# Designing a minibinder for a CNH domain-containing protein

An exposed β-strand poses two chemical problems at once. Its backbone needs hydrogen-bond partners in the proper geometry, while the side chains around it need neighbours of suitable shape and polarity. Here the strand belongs to a CNH domain-containing protein from Clupeocephala, and its prospective partner is an 85-residue minibinder.

Target sequence: MALLCGRNRHVHLHPWGVLEGAEAAFDIKLTETKGCQALTTGVLRPGGPACLLAAVKRQVLCYEITRAKPHHRKLWEVQAPGVAQWLGMVRERLCVGYPSGFALLALQGESSPVSLVSPGDPSLAFLAQQPLDALHALEVGTTELLLCFSQLGIYVDPTGKRSRAQELMWPATPLACSTSRFVFVFEWLSC

Starting binder: MKLEVIKDGKTIEVEVKEGEKVEVNGVELTLEDDILYMLIYGAKNPSEKDIMPVRLEPGWEPILALYMKSKDRASPVILFKKRSN

This is the structural model for those sequences.
Amino acid sequence: MALLCGRNRHVHLHPWGVLEGAEAAFDIKLTETKGCQALTTGVLRPGGPACLLAAVKRQVLCYEITRAKPHHRKLWEVQAPGVAQWLGMVRERLCVGYPSGFALLALQGESSPVSLVSPGDPSLAFLAQQPLDALHALEVGTTELLLCFSQLGIYVDPTGKRSRAQELMWPATPLACSTSRFVFVFEWLSC
Amino acid sequence: MKLEVIKDGKTIEVEVKEGEKVEVNGVELTLEDDILYMLIYGAKNPSEKDIMPVRLEPGWEPILALYMKSKDRASPVILFKKRSN
């Protein structure tokens, strides 16, 4: 179990069973995660280890998480194309959202990240002129992705070329996104 | 496509054509390709019951919810996609 804790927003690891008294207690602070802005978990390759991924500024830190001591091992880190605002698994690859962009990050041994906002597509050039916060990216069927920014959503193919002419418009900047079956994500209600 | 909008325990059948915007009882619906865009105006303390005021044909699933702040209410946008198989 991983939590963002304290004023410095470090990632902390706890055994799941501590709350039920089933496992020995531990609290491990991942000291390199100060100011963590986004957190996700996943298996980055078939048959690979379960990973914790933490974004700090332009860095994405990858840790293997194990039930055995020492419970974590830093595997690697990569630099994002911009200040990371969101992390997620998209098409079984690690995706980072940053101002006006999303990219599939290069794993260890890969040459470079793949931008999901192709610089060769002039219909996407407006994103560079007015930076938008990256909120979420998701698969739409098998051939498209929806890139959600603070003000609009854009459909792209897996090479980052715009796949539908019409963007989605939000009536205001979203405070939250959910791709779970539902909807109730925040208590925005002024408090 | 045809769908039902539920208000005050009553069901209203509505048809939404490709590219058409339809507004019924505080719900805005737009259909483009295989995506139904639904904006729900002014839900307070939204729950599944309060923000799913529609019944869709089988095969439509919610894929994304976005939550916009207004004074003391939320106005969620929900996207539905028709399952491809």

All structures and binding outcomes here are computed predictions, not laboratory measurements. Each step is compared with the baseline, the best design up to that point.

## The pairing strand and the acidic turn

Step 1. How would L64I change the binder's engagement with the target?

Result: It greatly weakens predicted engagement, so L64 stays. Binder L64 lies in the strand that pairs with the target's backbone and rests against target L138. With isoleucine, no reliable binding arrangement emerges. Moving the side-chain branch closer to the backbone may disturb packing in this particular design, but the contacts do not establish a cause.

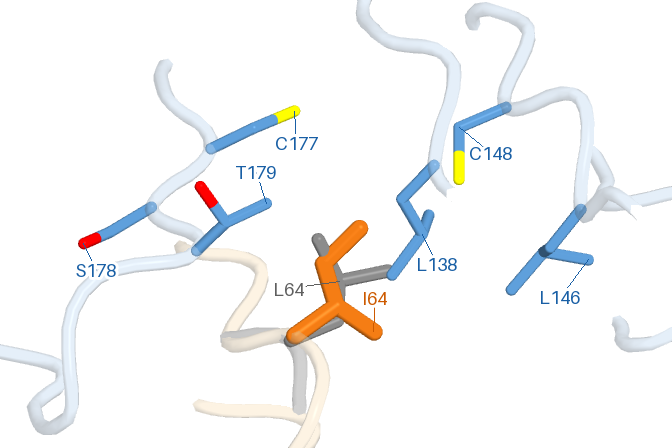
L64I overlaid on the earlier pose, with the old side chain gray, the new one orange and target residues, including L138, C177 and T179, blue. The close-ups each come from a single predicted structure, whose polar contacts are dashed; some don't hold up in repeat predictions, and the text doesn't count them.

Step 2. Does D33A give this binder better affinity for the target than the baseline has?

Result: Yes, better predicted affinity, and D33A joins the baseline. Binder D33, in a loop, forms a salt bridge with target R164, whereas alanine only grazes that arginine. Binder D34 also pairs with R164, so the neighbouring carboxylate may be redundant, costing more in charge repulsion and lost hydration than it returns.

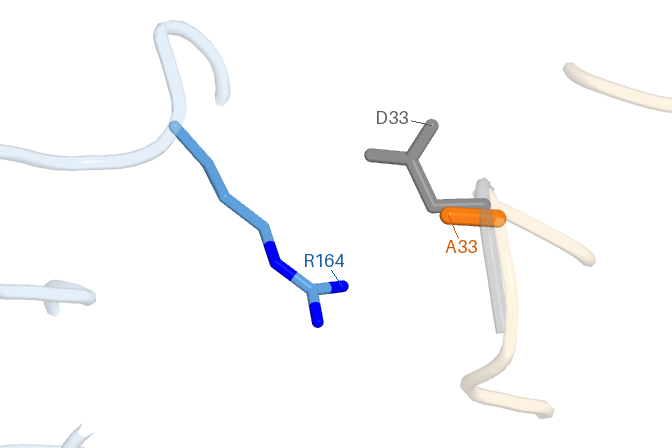
D33A beside target R164.

Step 3. Does L66S confer improved recognition of the target?

Result: No, predicted recognition worsens sharply, and L66 is retained. From the pairing strand, binder L66 nestles among target W170, P174 and C177. The serine variant cannot be placed on the target with confidence. A small, polar side chain probably leaves this hydrophobic patch poorly covered.

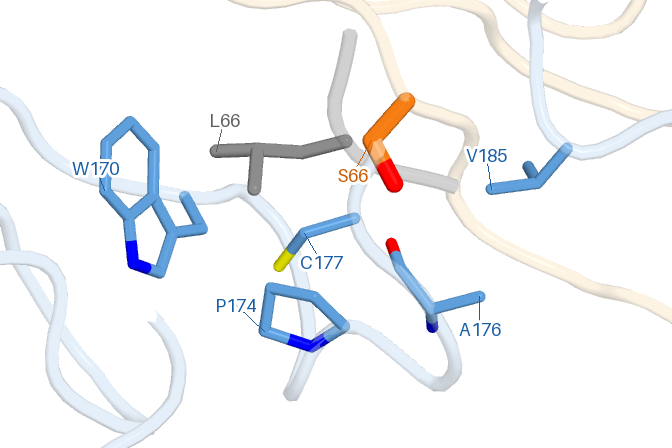
L66S overlaid on the earlier pose, near target W170, P174 and C177.

Step 4. What's the likely effect of E32V?

Result: A loss in binding is predicted, so the baseline stands. Binder E32, at the end of a strand, lies against target Q166. Valine keeps that contact and adds both packing and a backbone hydrogen bond with target Y155.

The binder also shifts. Its E18 gains a salt bridge with target R164, and its A33 meets target Y155 and R164. In exchange, binder D34 loses its bridge to R164, while binder I35 and L79 separate from target Y155 and L168, respectively. The new interactions apparently fail to repay those losses.

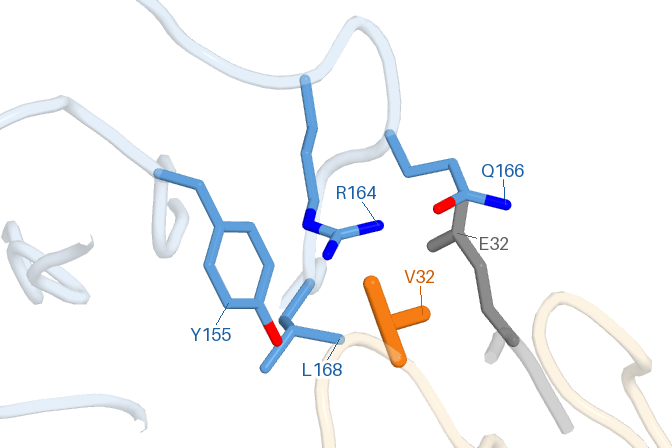
E32V with target Y155, R164, Q166 and L168.

## The nonpolar face and adjoining loops

Step 5. How would E48W change the binder's engagement with the target?

Result: It weakens modelled engagement severely and is dropped. Binder E48 is a loop residue with no persistent target contact. Tryptophan merely brushes target F184, which binder P62 now also contacts. These changes do not explain so large a loss, although leaving a bulky aromatic ring exposed in place of a charge could contribute.

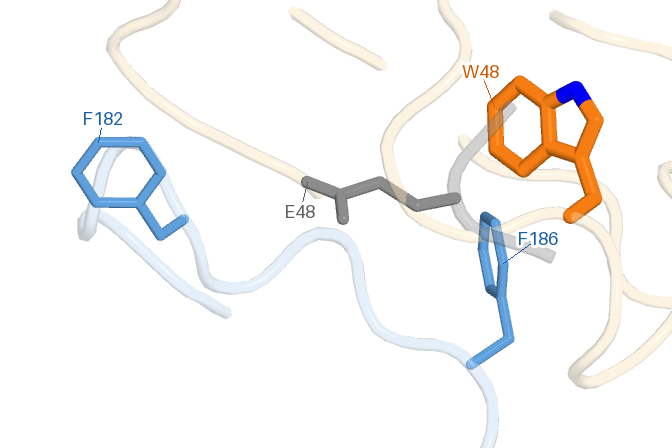
E48W with target F182 and F186.

Step 6. Does L79D give better affinity than the baseline has?

Result: No, far poorer predicted affinity, so L79 remains. Binder L79, on the strand following the pairing strand, leans on target L168. Aspartate yields no dependable model of the complex. A carboxylate pressed against leucine would give up water without gaining a polar partner, which plausibly accounts for the loss.

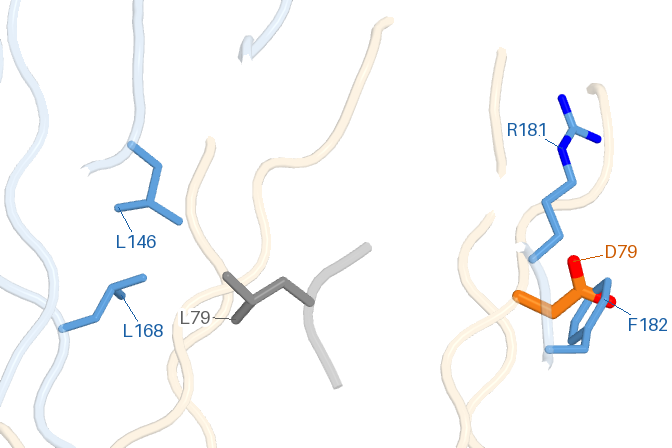
L79D overlaid on the earlier pose, with target L146, L168, R181 and F182.

Step 7. Does M68Y confer improved recognition of the target?

Result: No, computed recognition worsens, and M68 is kept. Just beyond the pairing strand, binder M68 lies along the target loop at P171, A172 and P174. Tyrosine preserves these contacts and reaches target T173 as well. Flexible methionine may follow the loop's contour better than a rigid ring does, so touching more residues need not mean a better fit.

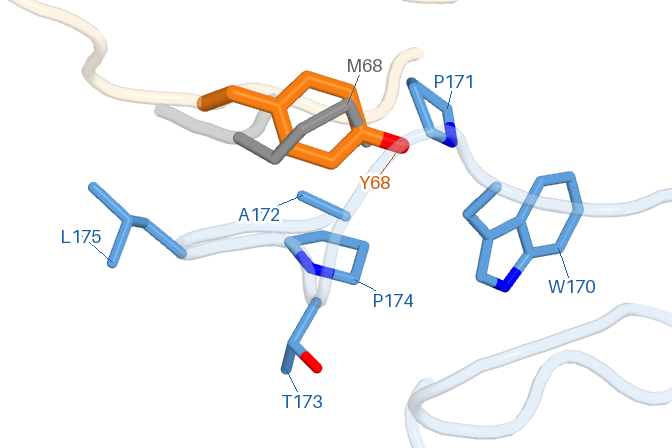
M68Y beside the target segment from W170 to L175.

Step 8. What's the likely effect of I63K?

Result: A large loss in binding is expected, and the baseline is unchanged. Binder I63, in the pairing strand, makes a nonpolar contact with target L138. With lysine, the binder has no well-defined placement. The probable difficulty is that a compact hydrophobic group gives way to a long, charged one beside a leucine.

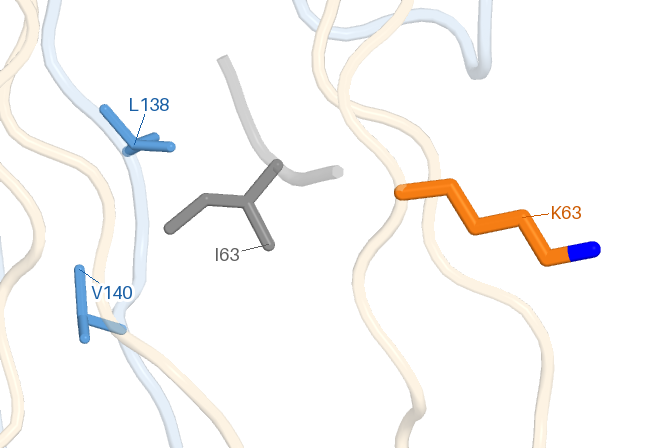
I63K overlaid on the earlier pose, near target L138 and V140.

## The pairing strand and the rim

Step 9. How would L64I/A74P change the binder's engagement with the target?

Result: It strengthens predicted engagement, and both replacements enter the baseline. Where binder L64 contacts target L138, I64 also reaches target H136 and T179. Binder position 74, in a loop, makes no lasting target contact as either alanine or proline. The pose shifts, bringing binder L66 against target C148 and binder K69 against target L175.

L64I alone fares very badly in step 1, so its effect seems to depend on context. Proline might stiffen the loop in a way that accommodates isoleucine. However, D33A is also present now and A74P is not tested alone, so neither new replacement can take the credit.

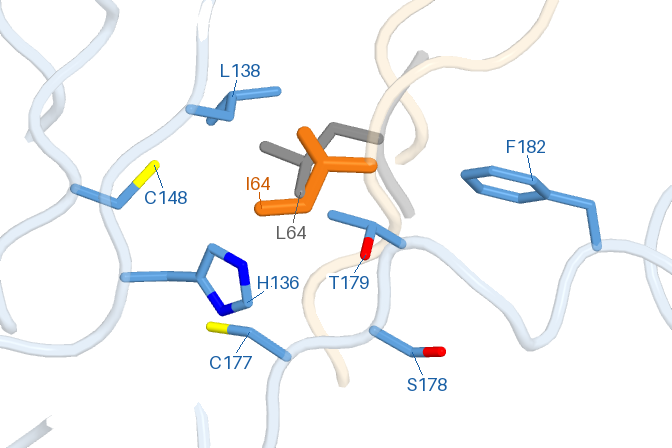
L64I among target residues including H136, L138, C148 and T179.

Step 10. Does E32D give better affinity than the baseline has?

Result: No, much poorer computed affinity, so E32 stays. The shorter acid trades glutamate's contact with target Q166 for a salt bridge with target R164. The binder moves, and its Y37 gains contact with target L168, but its I64 and L66 lose target T179 and C148, respectively. Both valine and aspartate at this position shift the pose and fare worse, suggesting that glutamate's reach helps keep the binder seated.

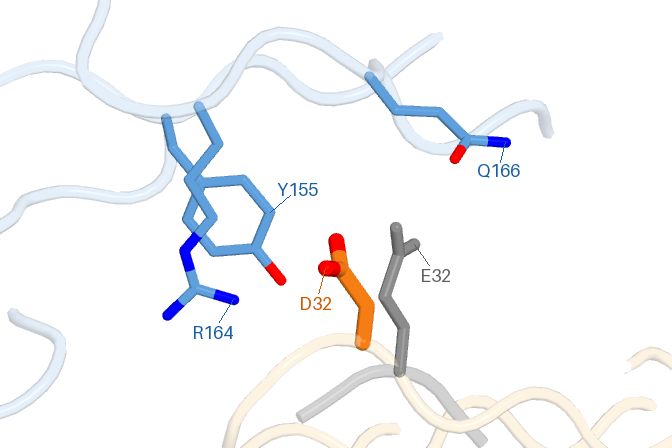
E32D with target Y155, R164 and Q166.

Step 11. Does P46I/I64L confer improved recognition of the target?

Result: No, predicted recognition worsens, and neither replacement is kept. Binder loop residue P46 rests on target F184, whereas isoleucine there finds no consistent partner. Restoring binder L64 preserves the contact with target L138 but gives up H136 and T179. The pose shifts, and binder L66 parts from target C148. Reduced packing is a reasonable explanation, though the effects of the two replacements cannot be separated.

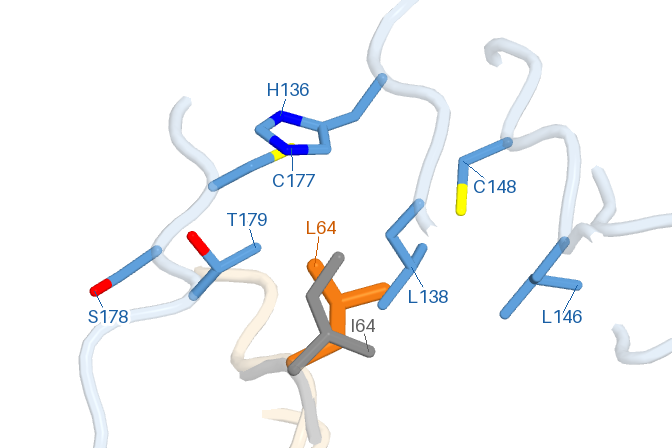
I64L among target residues including H136, L138, C148 and T179.

## The flanking loops and strands

Step 12. What's the likely effect of A43P?

Result: A gain in binding is predicted, and A43P is carried forward. Neither alanine nor proline at this binder loop position holds a steady contact with the target. Elsewhere, binder M68 gains target W170, while binder K69 and V77 lose target L175 and P171, respectively. Proline restricts backbone rotation and may favor a loop shape suited to binding, but the contacts alone do not explain the gain.

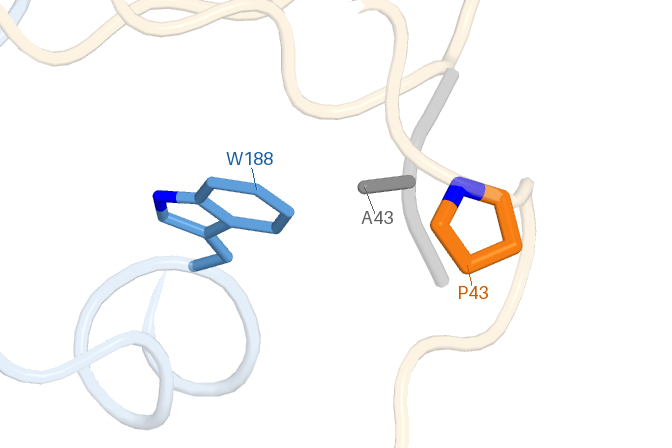
A43P with target W188.

Step 13. How would P62K change the binder's engagement with the target?

Result: It greatly weakens modelled engagement, so P62 remains. In this baseline, binder P62 sits early in the pairing strand without a stable target contact. Lysine makes only glancing contact with target E187, and the binder adopts a different pose. Proline may therefore matter for how it shapes the strand, a role that a nearby opposite charge would not replace.

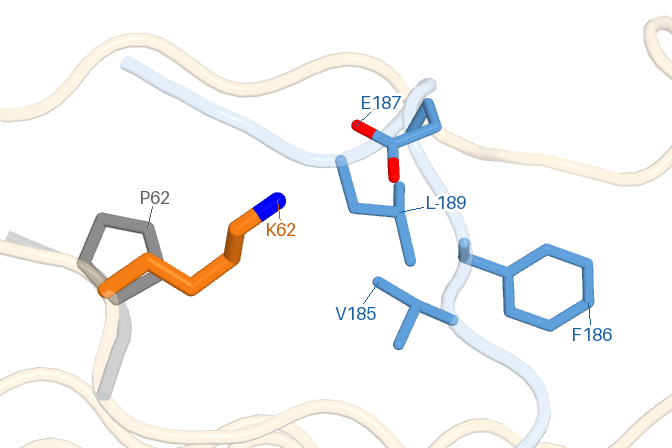
P62K with the old binder overlaid on the new pose, near target V185, F186, E187 and L189.

Step 14. Does S75V give better affinity than the baseline has?

Result: No, far poorer predicted affinity, and S75 is retained. This binder loop residue only skims target P171, yet the valine variant has no convincing docked arrangement. So light a contact does not explain the loss. The loop may need a small or polar residue to hold its shape.

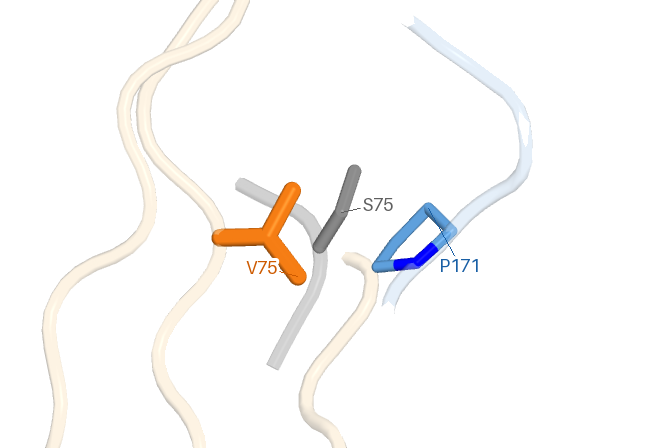
S75V beside target P171.

Step 15. Does V77G confer improved recognition of the target?

Result: No, computed recognition worsens drastically, and V77 stays. Binder V77 shares a strand with L79 and presses against target W170. With glycine, the binder's position becomes uncertain. Removing the side chain probably uncovers part of the tryptophan, and glycine's flexibility may also loosen the strand.

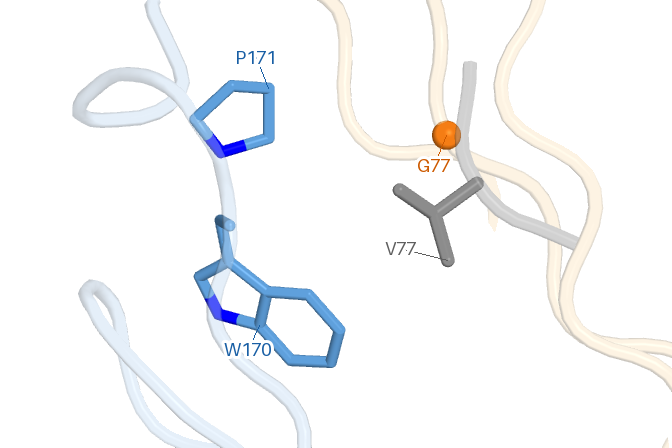
V77G with target W170 and P171.

## The assembled interface

The best design is the baseline from step 12, carrying D33A/A43P/L64I/A74P. Its predicted binding is far better than that of the starting binder, and its interface is modelled with confidence.

Final binder: MKLEVIKDGKTIEVEVKEGEKVEVNGVELTLEADILYMLIYGPKNPSEKDIMPVRLEPGWEPIIALYMKSKDRPSPVILFKKRSN

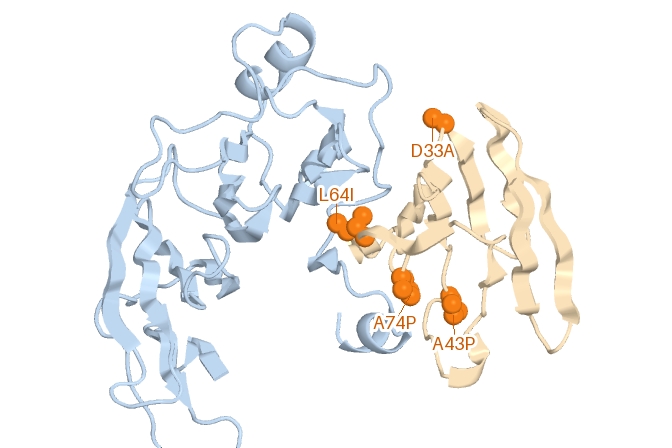
The final complex, with the target pale blue, the binder pale orange and side chains that differ from the start shown as orange spheres.

## What this target wants from a binder

The predictions favor a paired strand surrounded by closely fitted hydrophobic side chains. The backbone of binder A65 hydrogen-bonds to target S178, and that of binder Y67 to target L175 and A176. Around them, the binder does best with aliphatic residues: I63 against target L138, L66 against target C148, W170, P174 and C177, V77 against target W170, and L79 against target L168. Flexible methionine is preferred to tyrosine at binder position 68. Binder I64, which reaches target H136, L138 and T179, is favored in the company of A33 and P74.

At the polar rim, the predictions favor glutamate at binder position 32 and alanine at 33, with binder D34 left to pair with target R164. They also favor the design with loop prolines at binder positions 43, 46 and 74. In the final model, the latter two rest on target L189 and W188, respectively.

The predictions argue against putting charges on the nonpolar face, shrinking its side chains, or placing tryptophan at binder position 48. They also advise caution at binder P62 and S75, where the replacements tried are costly despite little direct contact. A new salt bridge or hydrogen bond is not expected to help if it pulls the established packing apart.